Minibinder edits against a Sulfolobaceae FkbM-family methyltransferase

The target is an FkbM-family methyltransferase from Sulfolobaceae, possibly a single domain of the full protein. Its site combines a helix bearing tyrosines and aliphatic side chains, an acidic loop and neighboring strands.

Target sequence: MSLFRYGGLRIEIPIGYEYVYYSTFIVGEYDFLRFKKEDTVLDAGAFIGDFTVKIARKVKEVVAVEPLPWAFKILKRNVEVNELKNVTLVNKALYDEDGIKIRISDEGVGSKVSNEGIEVTTTTIESLGKFSVVKMDIEGTEGRLIKGNWLNSVREIAMELHGNEKLLVYRQC

Starting minibinder, 67 residues: ESEELREFARELAREFPDLSRAEAERIARTFLRLIEESGGPSSISPKQLRKALRVFARVFLAERRLR

The two are predicted to dock like this:
């Protein structure tokens, strides 16, 4: 584990994932998102919590969703060391069906549904609440989710498309 | 301009055909300045650094599309 600092924030990052610090904090991968104090944010595919930690103090609340148990432990630790009180942690996979079991590959940021791998429980975005801002990086299940009722409350989305690694930004006026 | 900047710009131009040569050079230059100014750990591998460079290029393209 490497410790990184950004302003008054601390982020612990696994060896081999140091680029996450540079991408989120230095480059500002999601800095085009415009947060408001009243925002309810979904961090879909939170991984180790870099995005959540960076933005939690700017918004009303964050729901951080990470299916991989080892990444979720680090996510939880990063929320705790920054004393963030407005973060709800969810150790489930976002899916279009709630409460079922699926298997995902254990490839860190590249984890995806597979016939092999770790068994995890699913949840839907709708069951987690209503969100005004969504960051989504869940490796190939985005297409199942983009037609849901959860979009009705969303003002801004940042989504990474698997396969082409494009960062899509959508903004409702 | 440094040899590292030229190498990064060439990599970006190859990997991101939607970038002009001038855009690839600007991305590489801005990225290297951000890294130098960051005060982050000196132990990041070249491979990890290039992953972050590609993220920056994708951000540039996404922001260009918003305009």
């Amino acid at each position: 584990m490497s410790l990184f600092r950004y302003g008054g924030l601390r982020i612990e990052i696994p060896i081999g994932y140091e680029y996450v610090y540079y991408s989120t904090f230095i480059v500002g991968e999601y800095d085009f998102l415009r947060f408001k104090k009243e925002d309810t944010v979904l961090d879909a595919g939170a991984f180790i919590g870099d995005f959540t930690v960076k933005i939690a103090r700017k918004v009303k609340e964050v729901v951080a969703v990470e299916p991989l148990p080892w990444a979720f432990k680090i996510l939880k630790r990063n929320v705790e060391v920054n004393e963030l009180k407005n973060v709800t942690l969810v150790n489930k996979a976002l899916y279009d069906e709630d409460g079922i079991k699926i298997r995902i590959s254990d490839e860190g940021v590249g984890s995806k549904v597979s016939n092999e791998g770790i068994e995890v429980t699913t949840t839907t975005i709708e069951s987690l609440g209503k969100f005004s801002v969504v960051k989504m990086d869940i490796e190939g299940t985005e297409g199942r989710l983009i037609k849901g009722n959860w979009l009705n409350s969303v003002r801004e989305i940042a989504m990474e498309l698997h396969g082409n690694e494009k960062l899509l930004v959508y903004r409702q006026c | 301009e440094s040899e590292e900047l030229r190498e990064f710009a060439r990599e970006l131009a190859r990997e991101f055909p939607d970038l002009s040569r001038a855009e690839a050079e600007r991305i590489a230059r801005t990225f290297l300045r951000l890294i130098e100014e960051s005060g982050g750990p000196s132990s990041i591998s070249p491979k990890q650094l290039r992953k972050a460079l590609r993220v920056f290029a994708r951000v540039f393209l996404a922001e260009r599309r918003l305009r």

The binder meets the site with helices 2 and 3 and the loop between them. All structures, and all verdicts on whether an edit helps, harms or leaves binding alone, are computed rather than measured. Edits are always to the binder, and each mutant is made from and compared with the parent, the best design so far.

Q48R changes a helix 3 glutamine that rests against target G16 and Y19 and hydrogen bonds to the backbone of both. The modelled interface deteriorates sharply. The mutant cannot be placed reliably on the target, perhaps because arginine is too long for a position so near the target backbone.

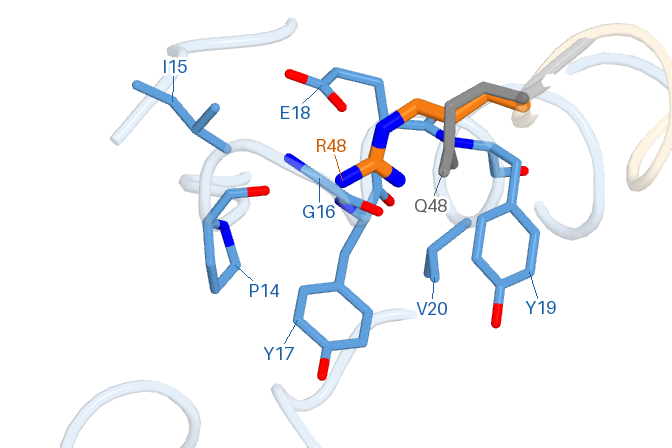
Q48R laid onto the parent's pose near target P14 through V20, with the old side chain gray, the new one orange and target residues blue. These views use one predicted model apiece and draw its polar contacts as dashes; only those that persist from model to model count as bonds in the text.

V55T replaces a helix 3 valine lying against target S23 and E29. The modelled interface holds about level, and the parent stays. Threonine keeps both contacts and hydrogen bonds to target S23, but binder I44 loses target E18 and binder Q48 loses its bond to target G16. The gain and losses may cancel.

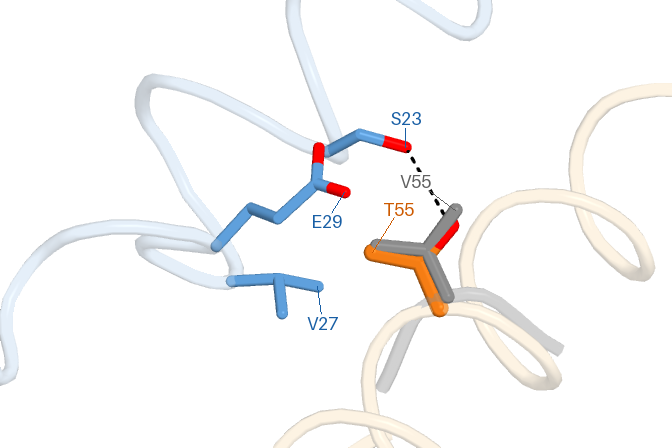
V55T beside target S23, V27 and E29.

Farther along helix 3, R65M replaces an arginine that hydrogen bonds to the backbone of target L167. There is little net change in the modelled interface, and the edit is not kept. Methionine finds no lasting partner, and binder Q48 loses its bond to target G16. Binder R58 may compensate by forming a salt bridge with target E160 and touching target K166.

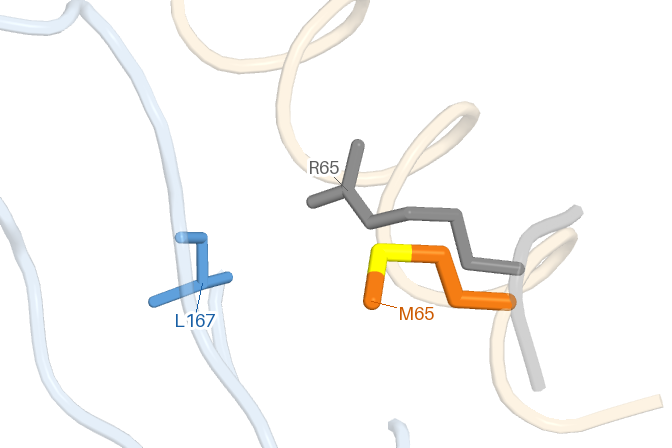
R65M beside target L167.

P41Q alters a loop proline that only grazes target Y22. The modelled interface improves, and this mutant becomes the parent. Glutamine has no persistent contact with the target, so the contacts do not explain the gain, though removing proline might let the loop settle more easily.

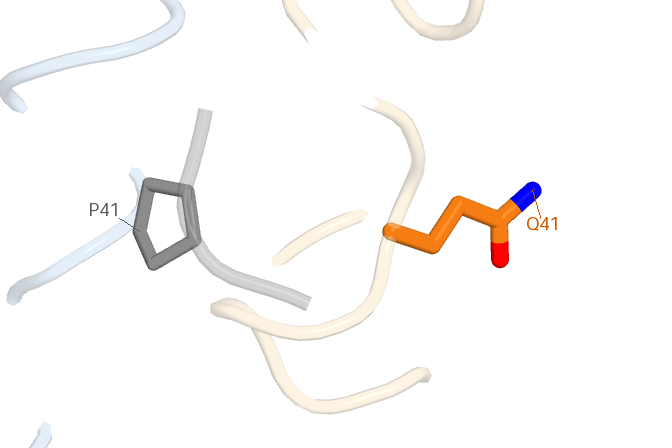
P41Q, with the old binder laid onto the new pose and no target residue close enough to draw.

In the same loop, I44Y replaces an isoleucine nestled against target E18, Y19 and Y22. The result is a severe deterioration of the modelled interface. No dependable bound arrangement emerges, which suggests that a tyrosine ring cannot fit the space that isoleucine fills.

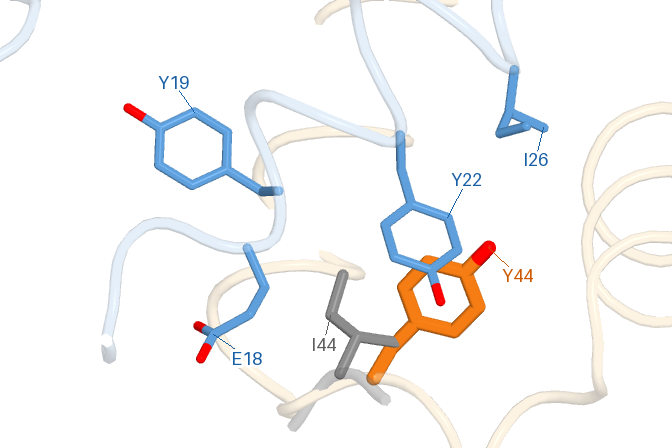
I44Y laid onto the parent's pose near target E18, Y19, Y22 and I26.

Q48E returns to the glutamine bonded to the backbone of target G16 and Y19. The modelled interface deteriorates. Glutamate still touches both but keeps only the bond to target Y19, while binder Q41 gains contact with target F4. The likely costs are the loss of the amide's hydrogen bond donor and a negative charge close to target E18.

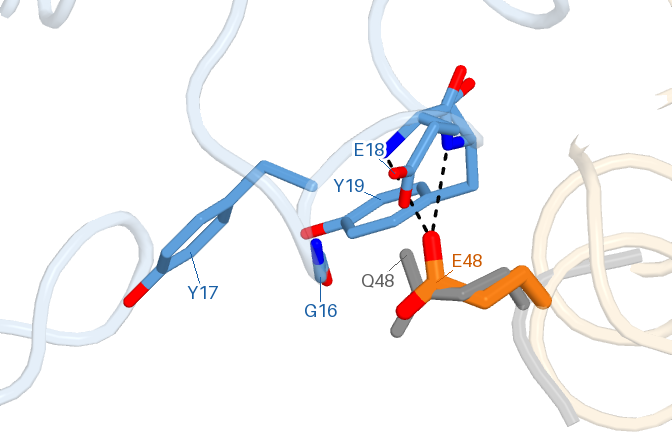
Q48E beside target G16, Y17, E18 and Y19.

Q48H puts a ring in place of that same backbone-bonded glutamine. Here the modelled interface deteriorates greatly. Histidine touches target G16 and Y19 but bonds only to the former, and binder I44 loses contact with target E18. A rigid ring probably cannot reproduce the geometry of the slender, flexible glutamine.

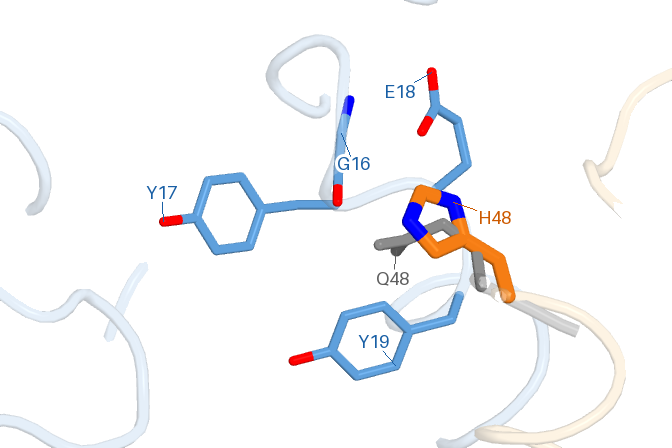
Q48H beside target G16, Y17, E18 and Y19.

On helix 2, S38A removes the hydroxyl from a serine that touches target I26. This improves the modelled interface, and the edit joins P41Q in the parent. Alanine makes the same contact, so the benefit may come from its preference for helices and its better match to a nonpolar neighbor.

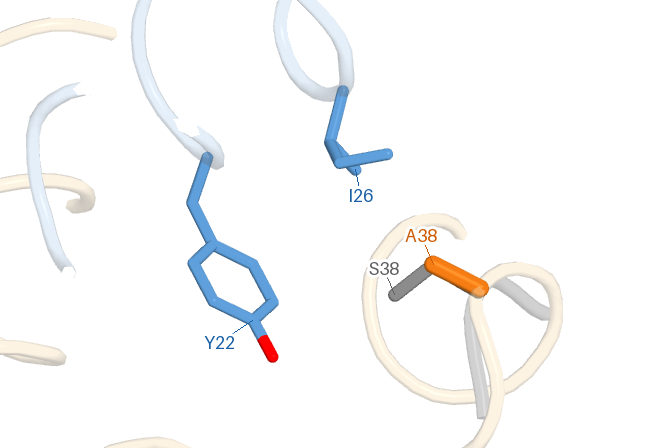
S38A beside target Y22 and I26.

V59K+A62I changes two helix 3 residues, a valine against target E29 and an alanine against target L167. The modelled interface improves, and both edits are carried forward. Lysine touches target G28 and hydrogen bonds to the backbone of target V27 and G28, while isoleucine spans target F32, L167 and V169. Binder R58 adds a salt bridge to target E29 and contact with target L167, and binder Q48 gains a hydrogen bond to target E18. Both the polar bonds and fuller coverage of the hydrophobic patch could help, but neither edit is tested alone.

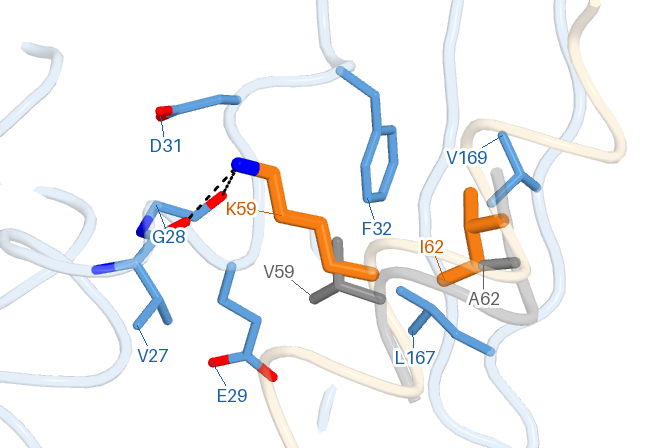
V59K+A62I beside target V27, G28, E29, D31, F32, L167 and V169.

Q48D shortens the glutamine, which now touches target G16, E18 and Y19 and hydrogen bonds to the side chain of target E18 and the backbone of target E18 and Y19. With aspartate, the modelled interface deteriorates. Only the contact with target Y19 survives at this position, and binder S43, I44 and V55 lose target F4, Y19 and S23, respectively. Binder Q41 picks up target F4, R5 and Y21, apparently without making up the loss. Aspartate is probably too short for the original bonds, and its charge is poorly suited to target E18.

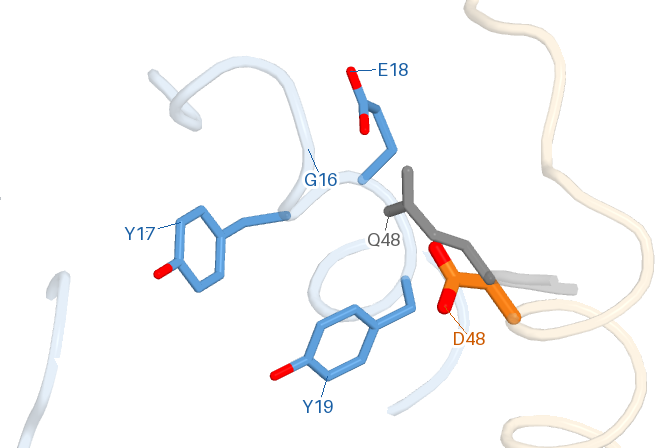
Q48D beside target G16, Y17, E18 and Y19.

K51Y exchanges a helix 3 lysine that lies against target Y19. The modelled interface is about as good as before, so the parent keeps lysine. Tyrosine touches the same partner, while binder S43 loses target F4 and binder Q48 loses target G16. A ring seems to offer no net advantage over the lysine chain.

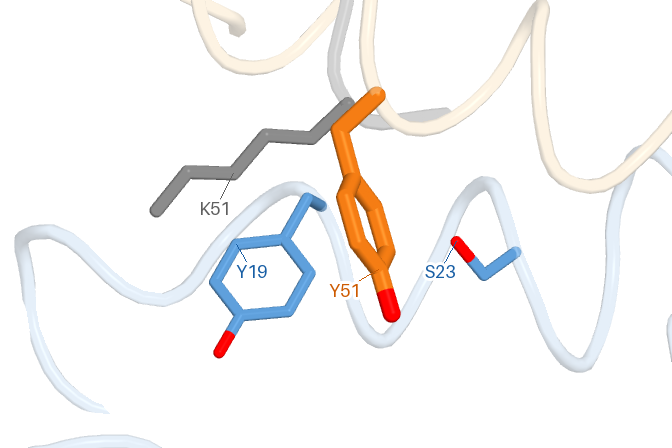
K51Y beside target Y19 and S23.

S43Q+A52R alters a loop serine touching target F4 and a helix 3 alanine just within reach of target Y22, S23 and V27. The modelled interface deteriorates badly, and no trustworthy placement of the binder is found. Arginine may crowd the target helix where alanine fits, although its effect cannot be separated from that of S43Q.

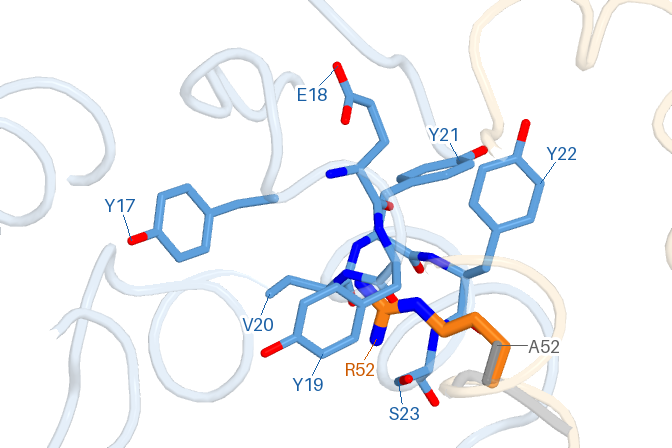
A52R laid onto the parent's pose near target Y17 through S23.

I44V+E63M trims the loop isoleucine that contacts target Y19 and Y22 and replaces a helix 3 glutamate that brushes target F32. Together they cause the modelled interface to deteriorate. Valine reaches only target Y22, methionine settles against target F32, and binder K59 gains a salt bridge with target D31. Losing the target Y19 contact may outweigh these additions, but either edit could be responsible.

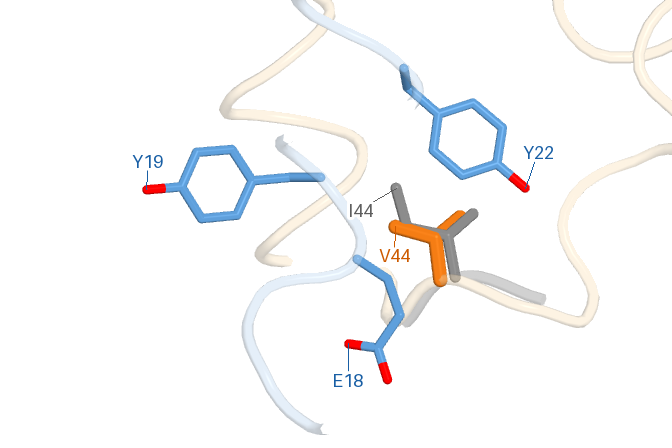
I44V beside target E18, Y19 and Y22.

V55P substitutes proline for the valine against target S23 and E29. The modelled interface deteriorates. Proline retains only target E29, and other contacts shift: binder A38, A52 and K59 gain target Y22, S23 and E29, respectively, while binder S43 and L66 lose target F4 and F32. Since threonine is tolerated here, proline's distortion of helix 3 is a plausible cause.

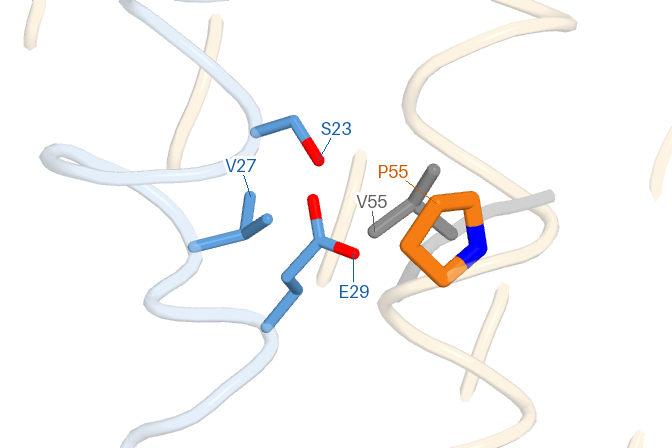
V55P beside target S23, V27 and E29.

I44G removes the side chain that touches target Y19 and Y22. A large deterioration of the modelled interface follows. Binder G44 and S42 now hydrogen bond through their backbones to target Y22, binder Q41 bonds to the backbone of target R5, and binder S42 takes over from S43 against target F4. These contacts seemingly cannot replace a well-fitted hydrophobic side chain, and glycine may also loosen the loop.

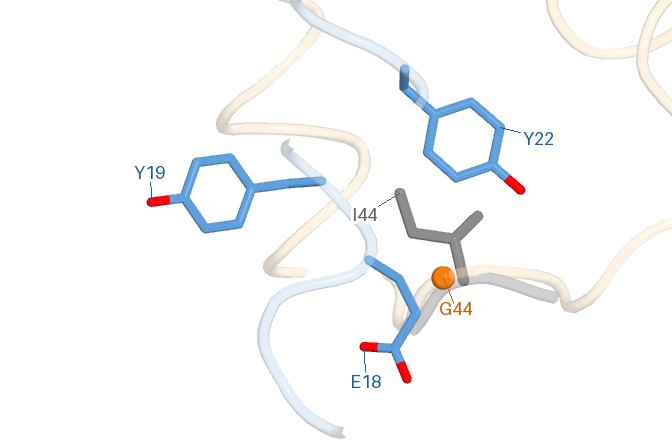
I44G beside target E18, Y19 and Y22.

A38P replaces the helix 2 alanine resting on target I26. The modelled interface deteriorates, so alanine stays. Proline makes no stable target contact, and binder S43 loses target F4. Lacking a backbone amide hydrogen, proline probably disturbs this end of the helix.

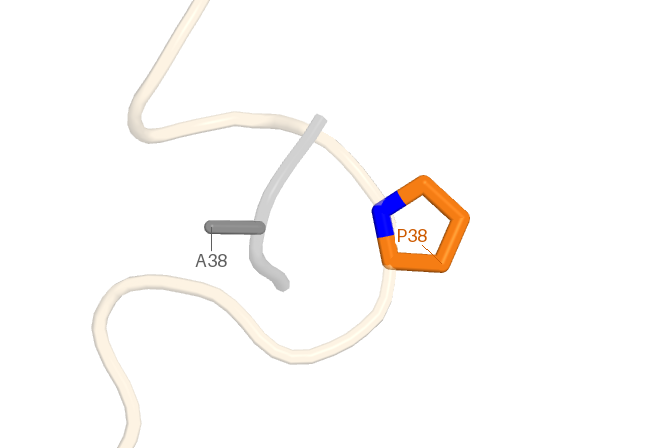
A38P, with the old binder laid onto the new pose and no target residue close enough to draw.

The best design overall is P41Q+S38A+V59K+A62I. Its modelled interface is much improved over the start and is predicted with confidence.

Final sequence: ESEELREFARELAREFPDLSRAEAERIARTFLRLIEEAGGQSSISPKQLRKALRVFARKFLIERRLR

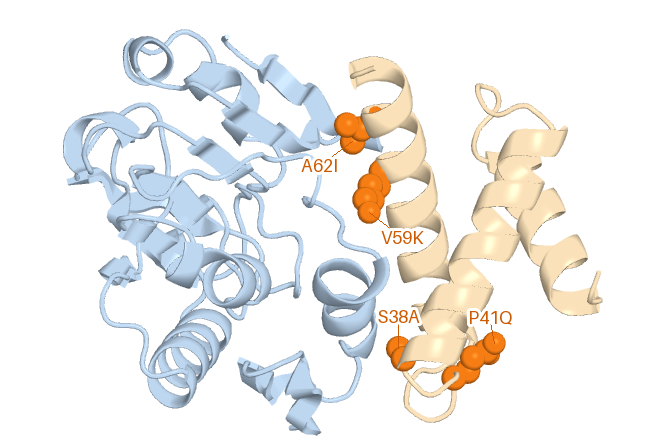
The whole final complex, with the target pale blue, the binder pale orange and side chains that differ from the start as orange spheres.

The predictions favor a binder that covers the target helix with closely fitting, mostly nonpolar side chains. Binder I44 against target Y19 and Y22 is central, with isoleucine strongly preferred to tyrosine or glycine. Binder position 48 favors glutamine, a neutral amide that reaches the backbone of target E18 and Y19, over every replacement tried. Alanine suits binder position 38 against target I26, valine or threonine suits 55, lysine or tyrosine suits 51, and glutamine is preferred to proline at 41. Binder F31 and F56 on target V27, and binder I35 on target Y22, complete this surface but are untested.

Beyond that helix, the predictions favor binder K59 and I62 as a pair, one bonding to the backbone of target V27 and G28 and the other covering target F32, L167 and V169, alongside salt bridges from binder R58 to target E29 and E160. In the binder, they disfavor acidic or bulky residues at 48, proline at helical positions 38 and 55, and the combinations S43Q+A52R and I44V+E63M.